The target is a YokE-like PH domain-containing protein from Clostridia bacterium.

Target sequence: MKQELEQKIQKILASNFETPSIFRTVLKKELAITEKEEILDIVNIQREYADAVKKTQIYSPAVLLIATTYGLIVVEEGQTALELDYGGYRIRHIMYSKIQCLEFDTCLLLGVFKLVLGTGNEPDLLIEFNTARNYYEFEALVDNVRRKMVENERALHA

Starting minibinder sequence: GSDEEAEETLEATKRQYEEGRKRRSRRHFDPNDPKDWEELRQRMKRYGLTEKQVDEVIRKFREFVKENQ

Structure prediction before any mutation:
């Protein structure tokens, strides 16, 4: 495991009020991640408020993206949990073989990460992020996901 | 909220404006559209700039856009 990745994981494991406890549970492999599954990279998108100084209205929940040897795991804190102190969460498992297209688009502090999925049973993944905060982390995640998509494509045609 | 953070935001915005023009991205900033300026302002508030910092960064970015038309 790269030293940079280990530091990102340890920062989340050290926990604070802004980091949902479900993120730590998943990173400890107590949920969602199997013992044989290896974490390749993560991106931690902090909870955003419409006004970060006042913190009076939540704009978007915290999201943890985990690229693994099997696929992408998306962990999102629940809006109800924020209103009731703490509670729910949402976890999506996206196998690399189900990703038809990856879009990475940016415009002035706004970034959009989109995965077009290959079945009508799963909606596309669309995640907005602040490019001043998460651009390079997302760029690295995109490289990992693309590499795995290529590897999976080659395996299917072998 | 520091002055360093506001300056970093300005420089990132300038860089991303120039890159967006080169890439012909599906998402692009139109300086003639007031909705795009308002969205940019709201994004800076979510990033943690104070109203004063947002005003100053927006003012400087408007000057940058005019000089690069």
């Amino acid at each position: 495991m790269k030293q940079e990745l280990e530091q990102k994981i340890q920062k989340i494991l050290a926990s604070n009020f802004e980091t949902p406890s479900i993120f730590r549970t998943v990173l400890k492999k107590e949920l969602a991640i199997t013992e044989k599954e290896e974490i390749l990279d993560i991106v931690n998108i902090q909870r955003e408020y419409a006004d970060a100084v006042k913190k009076t209205q939540i704009y978007s929940p915290a999201v943890l993206l985990i690229a693994t040897t099997y696929g992408l795991i998306v962990v999102e804190e629940g809006q109800t949990a924020l209103e009731l102190d703490y509670g729910g969460y949402r976890i999506r498992h996206i196998m690399y073989s189900k990703i038809q297209c990856l879009e990475f688009d940016t415009c002035l502090l706004l970034g959009v990460f989109k995965l077009v999925l290959g079945t009508g049973n799963e909606p596309d993944l669309l995640i907005e992020f602040n490019t001043a905060r998460n651009y390079y982390e997302f760029e690295a995640l995109v490289d990992n996901v693309r590499r795995k998509m290529v590897e999976n494509e080659r395996a299917l045609h072998a | 909220g520091s002055d360093e953070e506001a300056e970093e935001t300005l420089e990132a915005t300038k860089r991303q404006y120039e890159e967006g023009r080169k890439r012909r991205s599906r998402r692009h900033f139109d300086p003639n559209d007031p909705k795009d300026w308002e969205e940019l302002r709201q994004r800076m508030k979510r990033y943690g700039l104070t109203e004063k910092q947002v005003d100053e960064v927006i003012r400087k970015f408007r000057e940058f856009v005019k000089e690069n038309q």

All structures and outcomes here are computed, so better and worse refer to predictions rather than measured affinities.

## Step 1: Thr13Leu and Asn68Arg

Following Thr13Leu and Asn68Arg, the binder is predicted to bind about as tightly as the parent sequence, the best design so far. On the binder's first helix, Thr13 only grazes target Leu108 and Leu109, whereas leucine packs against both. Position 68, on the third helix, makes no lasting contact either way. The nonpolar match looks sensible, but binder Lys45 loses its packing on target Asp51, and the parent stays.

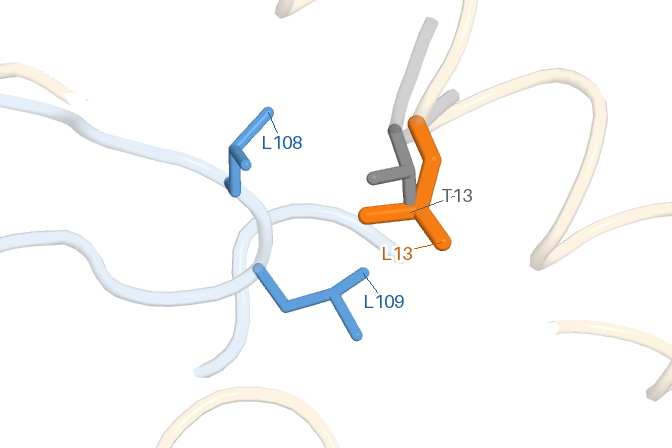
Thr13Leu beside target Leu108 and Leu109, with the old side chain gray, the new one orange and target residues blue. In every panel, a dashed line is a polar contact in that particular model; only those that persist from model to model count as bonds in the text.

## Step 2: Thr13Val and Gln16Glu

In this model, Thr13Val and Gln16Glu appear to leave the binder better at binding. Valine replaces threonine's hydroxyl with a methyl group and settles against target Leu108 and Leu109. One helical turn along, Glu16 keeps glutamine's packing on target Leu108 and its hydrogen bonds to Thr131 and the Leu109 backbone. It adds packing on Thr106 and Thr131 and a bond to the Leu108 backbone, plausibly because a carboxylate readily accepts bonds from backbone NH groups. Either swap could be responsible, and both enter the parent sequence.

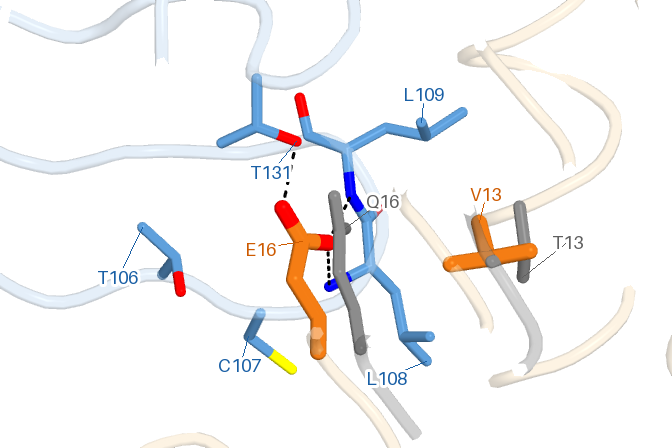
Gln16Glu and Thr13Val with target Thr106, Leu108, Leu109 and Thr131.

## Step 3: Arg15Glu and Arg27Trp

Arg15Glu with Arg27Trp is expected to leave the complex about as stable as before. On the first helix, Arg15 lies against target Tyr135 and hydrogen-bonds to Tyr136, and glutamate does neither. In the binder's loop, Trp27 keeps arginine's contact with target Cys107 and also reaches Leu108. Losses and gains may cancel, or these contacts may matter little. Neither swap is kept.

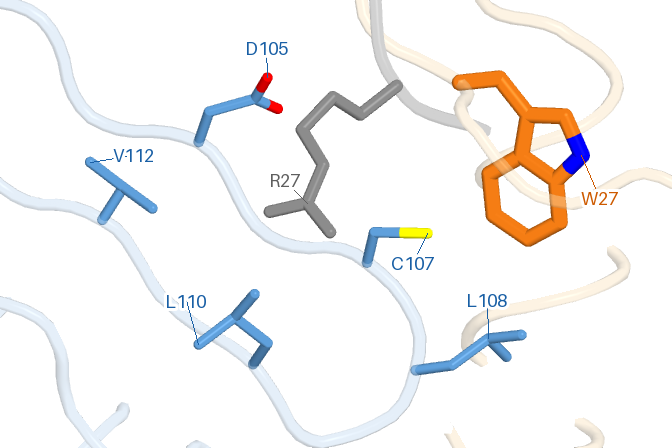
Arg27Trp near target Asp105, Cys107 and Leu108.

## Step 4: Arg15Tyr and Glu16Leu

The Arg15Tyr and Glu16Leu variant is predicted to bind less tightly than the parent sequence, which stays. The model cannot place it reliably on the target, so its contacts are unknown. Leucine cannot make Glu16's side-chain hydrogen bonds to target Thr131 and the Leu108 and Leu109 backbone. That is a likely cause, since Arg15 was replaced without net cost in step 3, but the tyrosine may contribute.

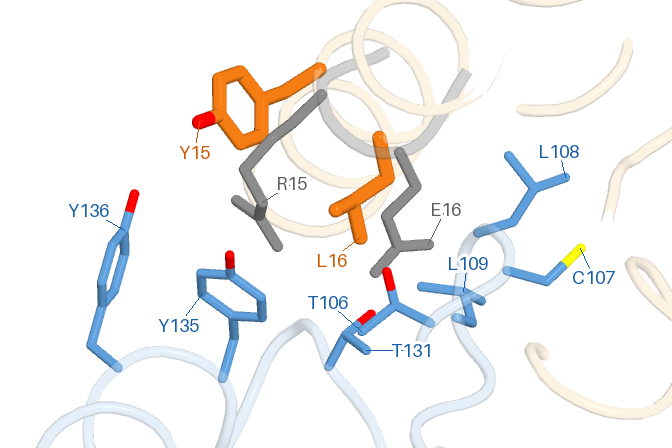
Glu16Leu and Arg15Tyr with target Leu108, Leu109, Thr131, Tyr135 and Tyr136.

## Step 5: Glu8Phe and Arg23Met

Following Glu8Phe and Arg23Met, predicted binding is about the same. Phe8, on the first helix, rests on target Ala132, which glutamate only brushed, but binder Ala12 loses its own contact there. In the loop, methionine gives up arginine's faint contact with target Asp105 and Thr106. The new ring may simply trade one contact for another, and the parent is retained.

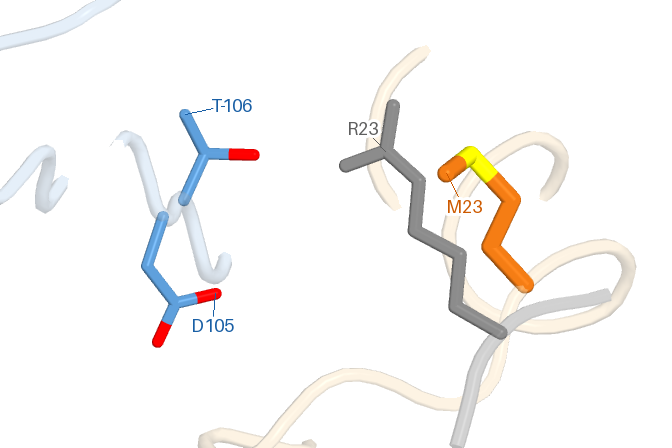
Arg23Met near target Asp105 and Thr106.

## Step 6: Val13Ile and Tyr47Pro

In this model, Val13Ile and Tyr47Pro leave the binder far worse at binding, and both are dropped. No dependable bound arrangement emerges. In the parent, Tyr47 on the second helix packs against target Asn130 and bonds through its backbone to Arg133. Proline removes the aromatic ring and the backbone NH, and tends to distort helices. It is the stronger suspect, as a leucine at position 13 was tolerated, although isoleucine is not tested alone.

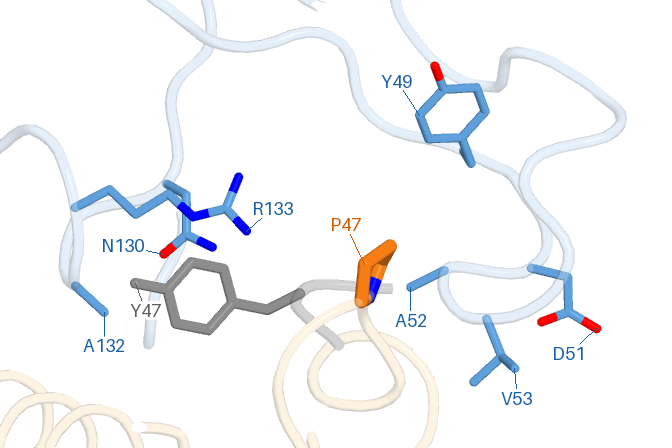
Tyr47Pro, with the variant laid onto the earlier design's pose, near target Asn130, Ala132 and Arg133.

## Step 7: Arg26Ser and His28Asn

Arg26Ser and His28Asn are expected to leave the strength of the complex essentially unchanged. Both lie in the binder's loop. Arg26 formed a salt bridge with target Glu103 in the starting design, but has no stable partner in the current parent, and neither does serine. Position 28 only skims target Cys107 before and after. There seems little to lose here, and the parent stays.

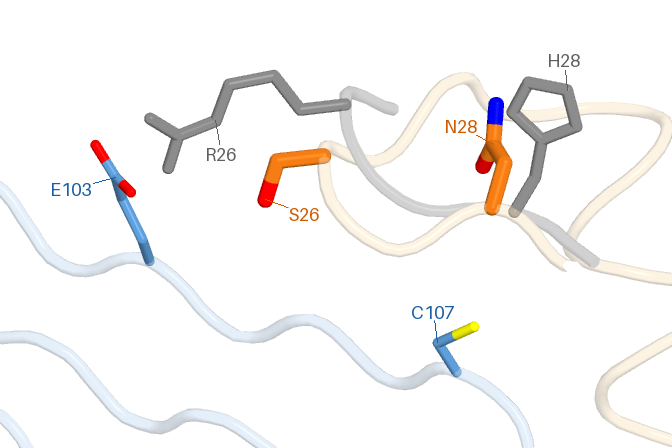
His28Asn and Arg26Ser with target Glu103 and Cys107.

## Step 8: Thr9Val

The Thr9Val variant is predicted to bind more tightly and becomes the parent sequence. Both residues pack from the first helix against target Leu109. They are nearly the same shape, so the gain probably comes from placing a methyl group, instead of a polar hydroxyl, beside a leucine. Farther away, binder Lys45 regains a backbone bond to target Ala52 and binder Arg46 regains contact with target Ala50. These also return in steps 3 and 5 without a net gain.

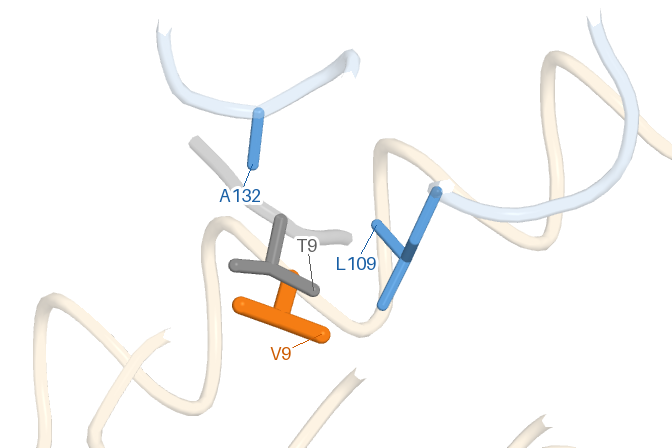
Thr9Val beside target Leu109 and Ala132.

## Step 9: Glu4Lys

Following Glu4Lys, the binder is predicted to hold the target about as well as before. Neither side chain, near the start of the first helix, engages the target, which likely explains why reversing the charge matters so little. A hydrogen bond appears between binder Ser25 and target Asp105 without evident benefit. The swap is not carried forward.

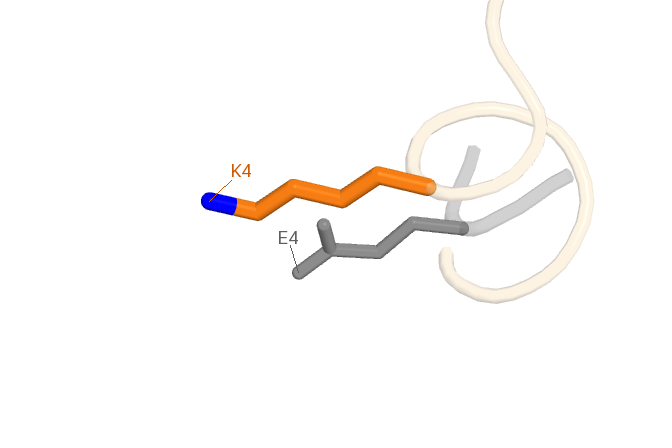
Glu4Lys, with no target residue close enough to be drawn.

## Step 10: Ala12Leu and Val54Ile

In this model, Ala12Leu and Val54Ile appear to make the binder far better at binding, and both join the parent sequence. Ala12 hardly reaches target Leu109. Leucine extends from the first helix to Leu109, Thr131 and Ala132, apparently filling space that alanine left empty. Position 54, on the third helix, stays clear of the target. Leu12 is thus the likelier source, though Ile54 could help through the binder's own fold. The gain comes even as binder Glu16 loses its bond to the target Leu108 backbone.

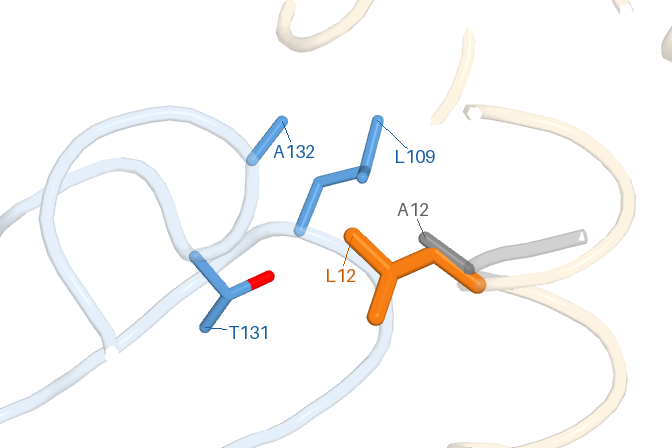
Ala12Leu with target Leu109, Thr131 and Ala132.

## Step 11: Phe29Met

Phe29Met is expected to weaken the complex, so phenylalanine stays. Both side chains pack from the binder's loop onto target Leu108, and binder Glu16 even recovers its bond to that residue's backbone. The contacts alone do not explain the loss. A broad, rigid ring may cover the leucine or support the loop better than a flexible chain does.

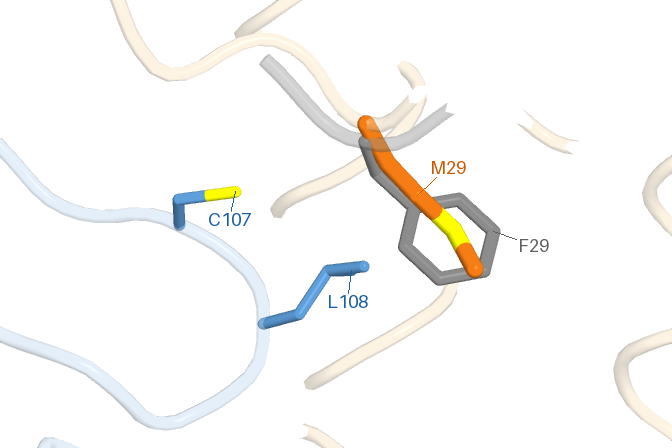
Phe29Met beside target Cys107 and Leu108.

## Step 12: Phe29Tyr and Arg46Val

The Phe29Tyr and Arg46Val variant is predicted to bind far less tightly than the parent sequence and is set aside. Tyr29 still packs on target Leu108. On the second helix, Arg46 forms a salt bridge with target Glu48 and lies against Ala50 and Tyr59. Short, uncharged valine touches Glu48 and Tyr59 but loses the salt bridge and the Ala50 contact. Binder Arg43 also loses a bond to the target Cys107 backbone. The missing charge is a plausible cause, though tyrosine's hydroxyl may add a cost.

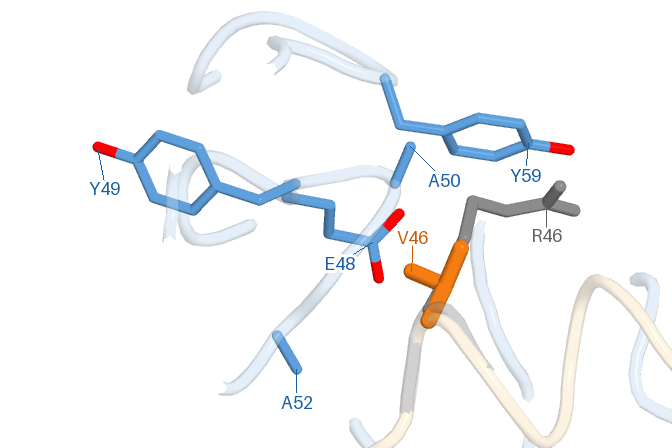
Arg46Val with target Glu48, Ala50 and Tyr59.

## Step 13: Lys45Ser and Arg46Trp

Following Lys45Ser and Arg46Trp, predicted binding is much weaker, and the parent stands. On the second helix, Lys45 packs against target Asp51 and makes a backbone-to-backbone bond with Ala52, and serine keeps neither. Trp46 retains target Tyr59 and gains a backbone bond to Arg133, but gives up Glu48 and Ala50. Binder Leu12 also slips off target Leu109 and Ala132. Bulk seems a poor substitute for arginine's charge, although the two swaps cannot be separated.

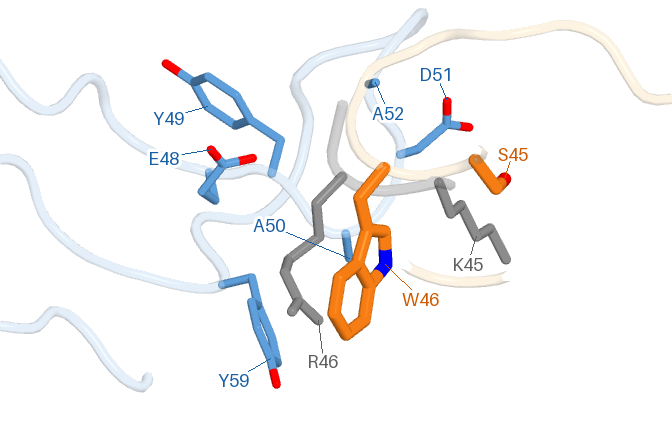
Arg46Trp and Lys45Ser with target Glu48, Ala50, Asp51, Ala52 and Tyr59.

## Step 14: Glu16Gln and Gln42Asn

In this model, Glu16Gln and Gln42Asn appear to leave the binder worse at binding, and neither is kept. Gln16 preserves glutamate's packing on target Leu108 and its bonds to Thr131 and the Leu109 backbone. On the second helix, Asn42 brushes target Ala50, where glutamine had no regular contact. These contacts offer no clear explanation. Stronger hydrogen bonds from a charged acceptor would fit both this step and step 2, but each includes a second swap.

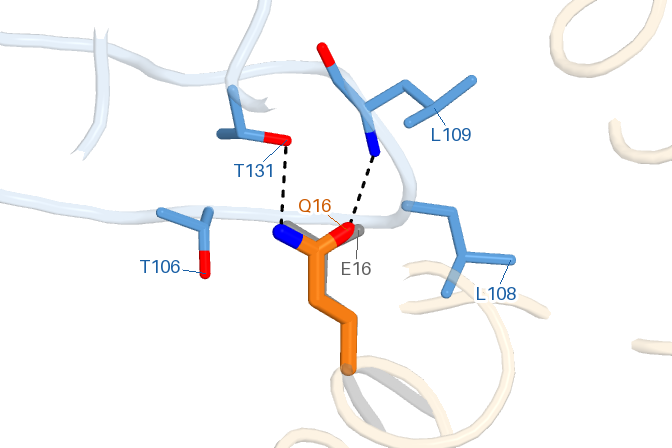
Glu16Gln with target Thr106, Leu108, Leu109 and Thr131.

## Step 15: Phe29Met and Arg46Tyr

Phe29Met with Arg46Tyr is expected to weaken the complex greatly, so the parent is unchanged. Met29 again packs on target Leu108. Tyr46 keeps arginine's packing on target Ala50 and Tyr59 but cannot form the Glu48 salt bridge, and binder Val13 and Glu16 lose their packing on target Leu108. Phe29Met alone cost less, which points to a further penalty from Arg46Tyr. Every replacement tried at position 46 removes the positive charge, suggesting that packing cannot compensate for it.

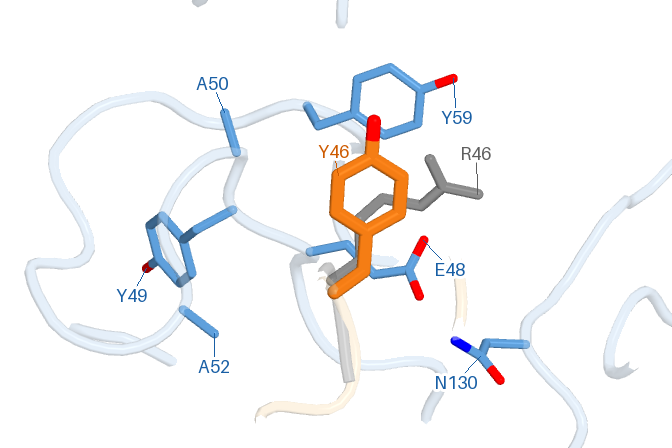
Arg46Tyr with target Glu48, Ala50 and Tyr59.

## Step 16: Val9Ile and Phe61Leu

The Val9Ile and Phe61Leu variant is predicted to bind about as tightly as the parent sequence, which is retained. Isoleucine packs on target Leu109 as valine does, consistent with a site that suits branched nonpolar residues. On the third helix, Leu61 no longer reaches target Leu108 as phenylalanine did. That contact may be dispensable, unless isoleucine offsets its loss.

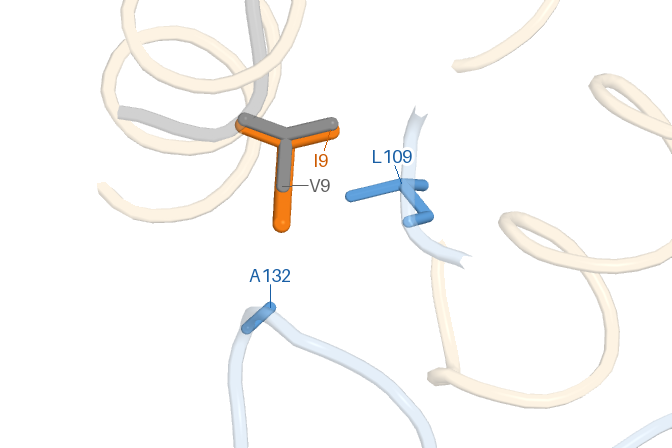
Val9Ile near target Leu109 and Ala132.

## Step 17: Val9Ala and Ser25Asn

Following Val9Ala and Ser25Asn, the binder is predicted to bind less tightly, and both are dropped. Alanine scarcely reaches target Leu109, against which valine packed. In the loop, asparagine loses serine's hydrogen bond to target Asp105. Either loss could matter, though the first agrees with the value of valine seen in step 8.

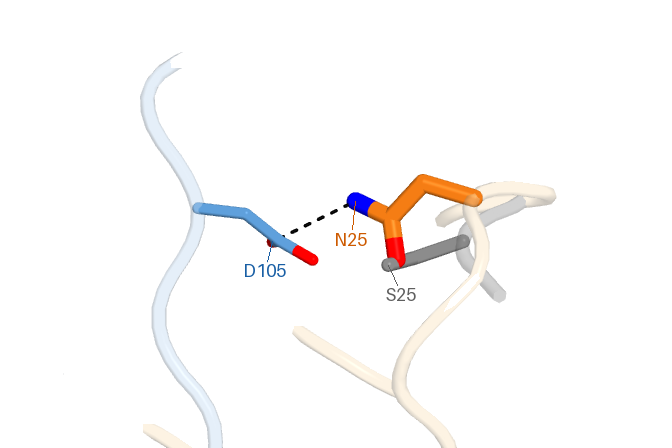
Ser25Asn beside target Asp105.

## What the target wants from a binder

The best design carries Thr9Val, Ala12Leu, Thr13Val, Gln16Glu and Val54Ile. It is predicted to bind far better than the starting design, with a confidently modelled interface.

Final sequence: GSDEEAEEVLELVKREYEEGRKRRSRRHFDPNDPKDWEELRQRMKRYGLTEKQIDEVIRKFREFVKENQ

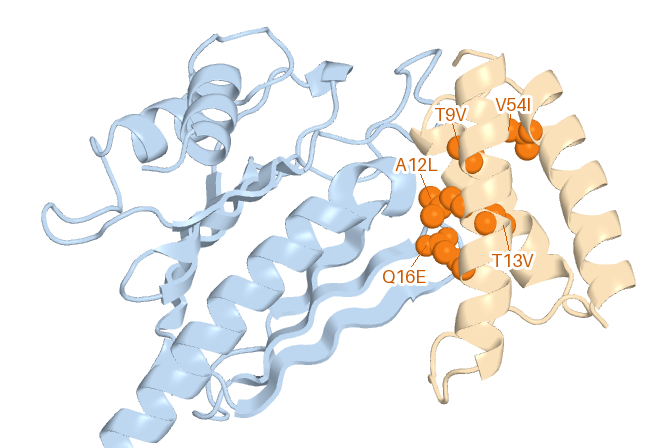
The final complex, with the target pale blue, the binder pale orange and side chains that differ from the start as orange spheres.

The predictions favor a nonpolar surface around the target loop bearing Leu108 and Leu109. Binder Val9, Leu12 and Val13 supply it from the first helix, joined by Phe29, Leu40 and Phe61. Position 9 suits valine or probably isoleucine, position 12 appears to need leucine's reach, and position 29 prefers phenylalanine to methionine.

Beside this patch, the predictions favor polar groups with specific partners. Binder Glu16 bonds to target Thr131 and the Leu109 backbone, and binder Arg43 to the Cys107 and Leu108 backbone, although Arg43 is never swapped. Binder Arg46 supplies a long, positive side chain for target Glu48, while binder Tyr47 rests against target Ala132 and Arg133. Binder positions 4, 26 and 28 seem more permissive.

The predictions argue against uncharged residues at position 46 and, less firmly because those swaps came in pairs, against proline at 47, alanine at 9, and leucine or glutamine at 16. They favor close nonpolar packing on the target's leucines, with the surrounding hydrogen bonds and the Glu48 salt bridge kept intact.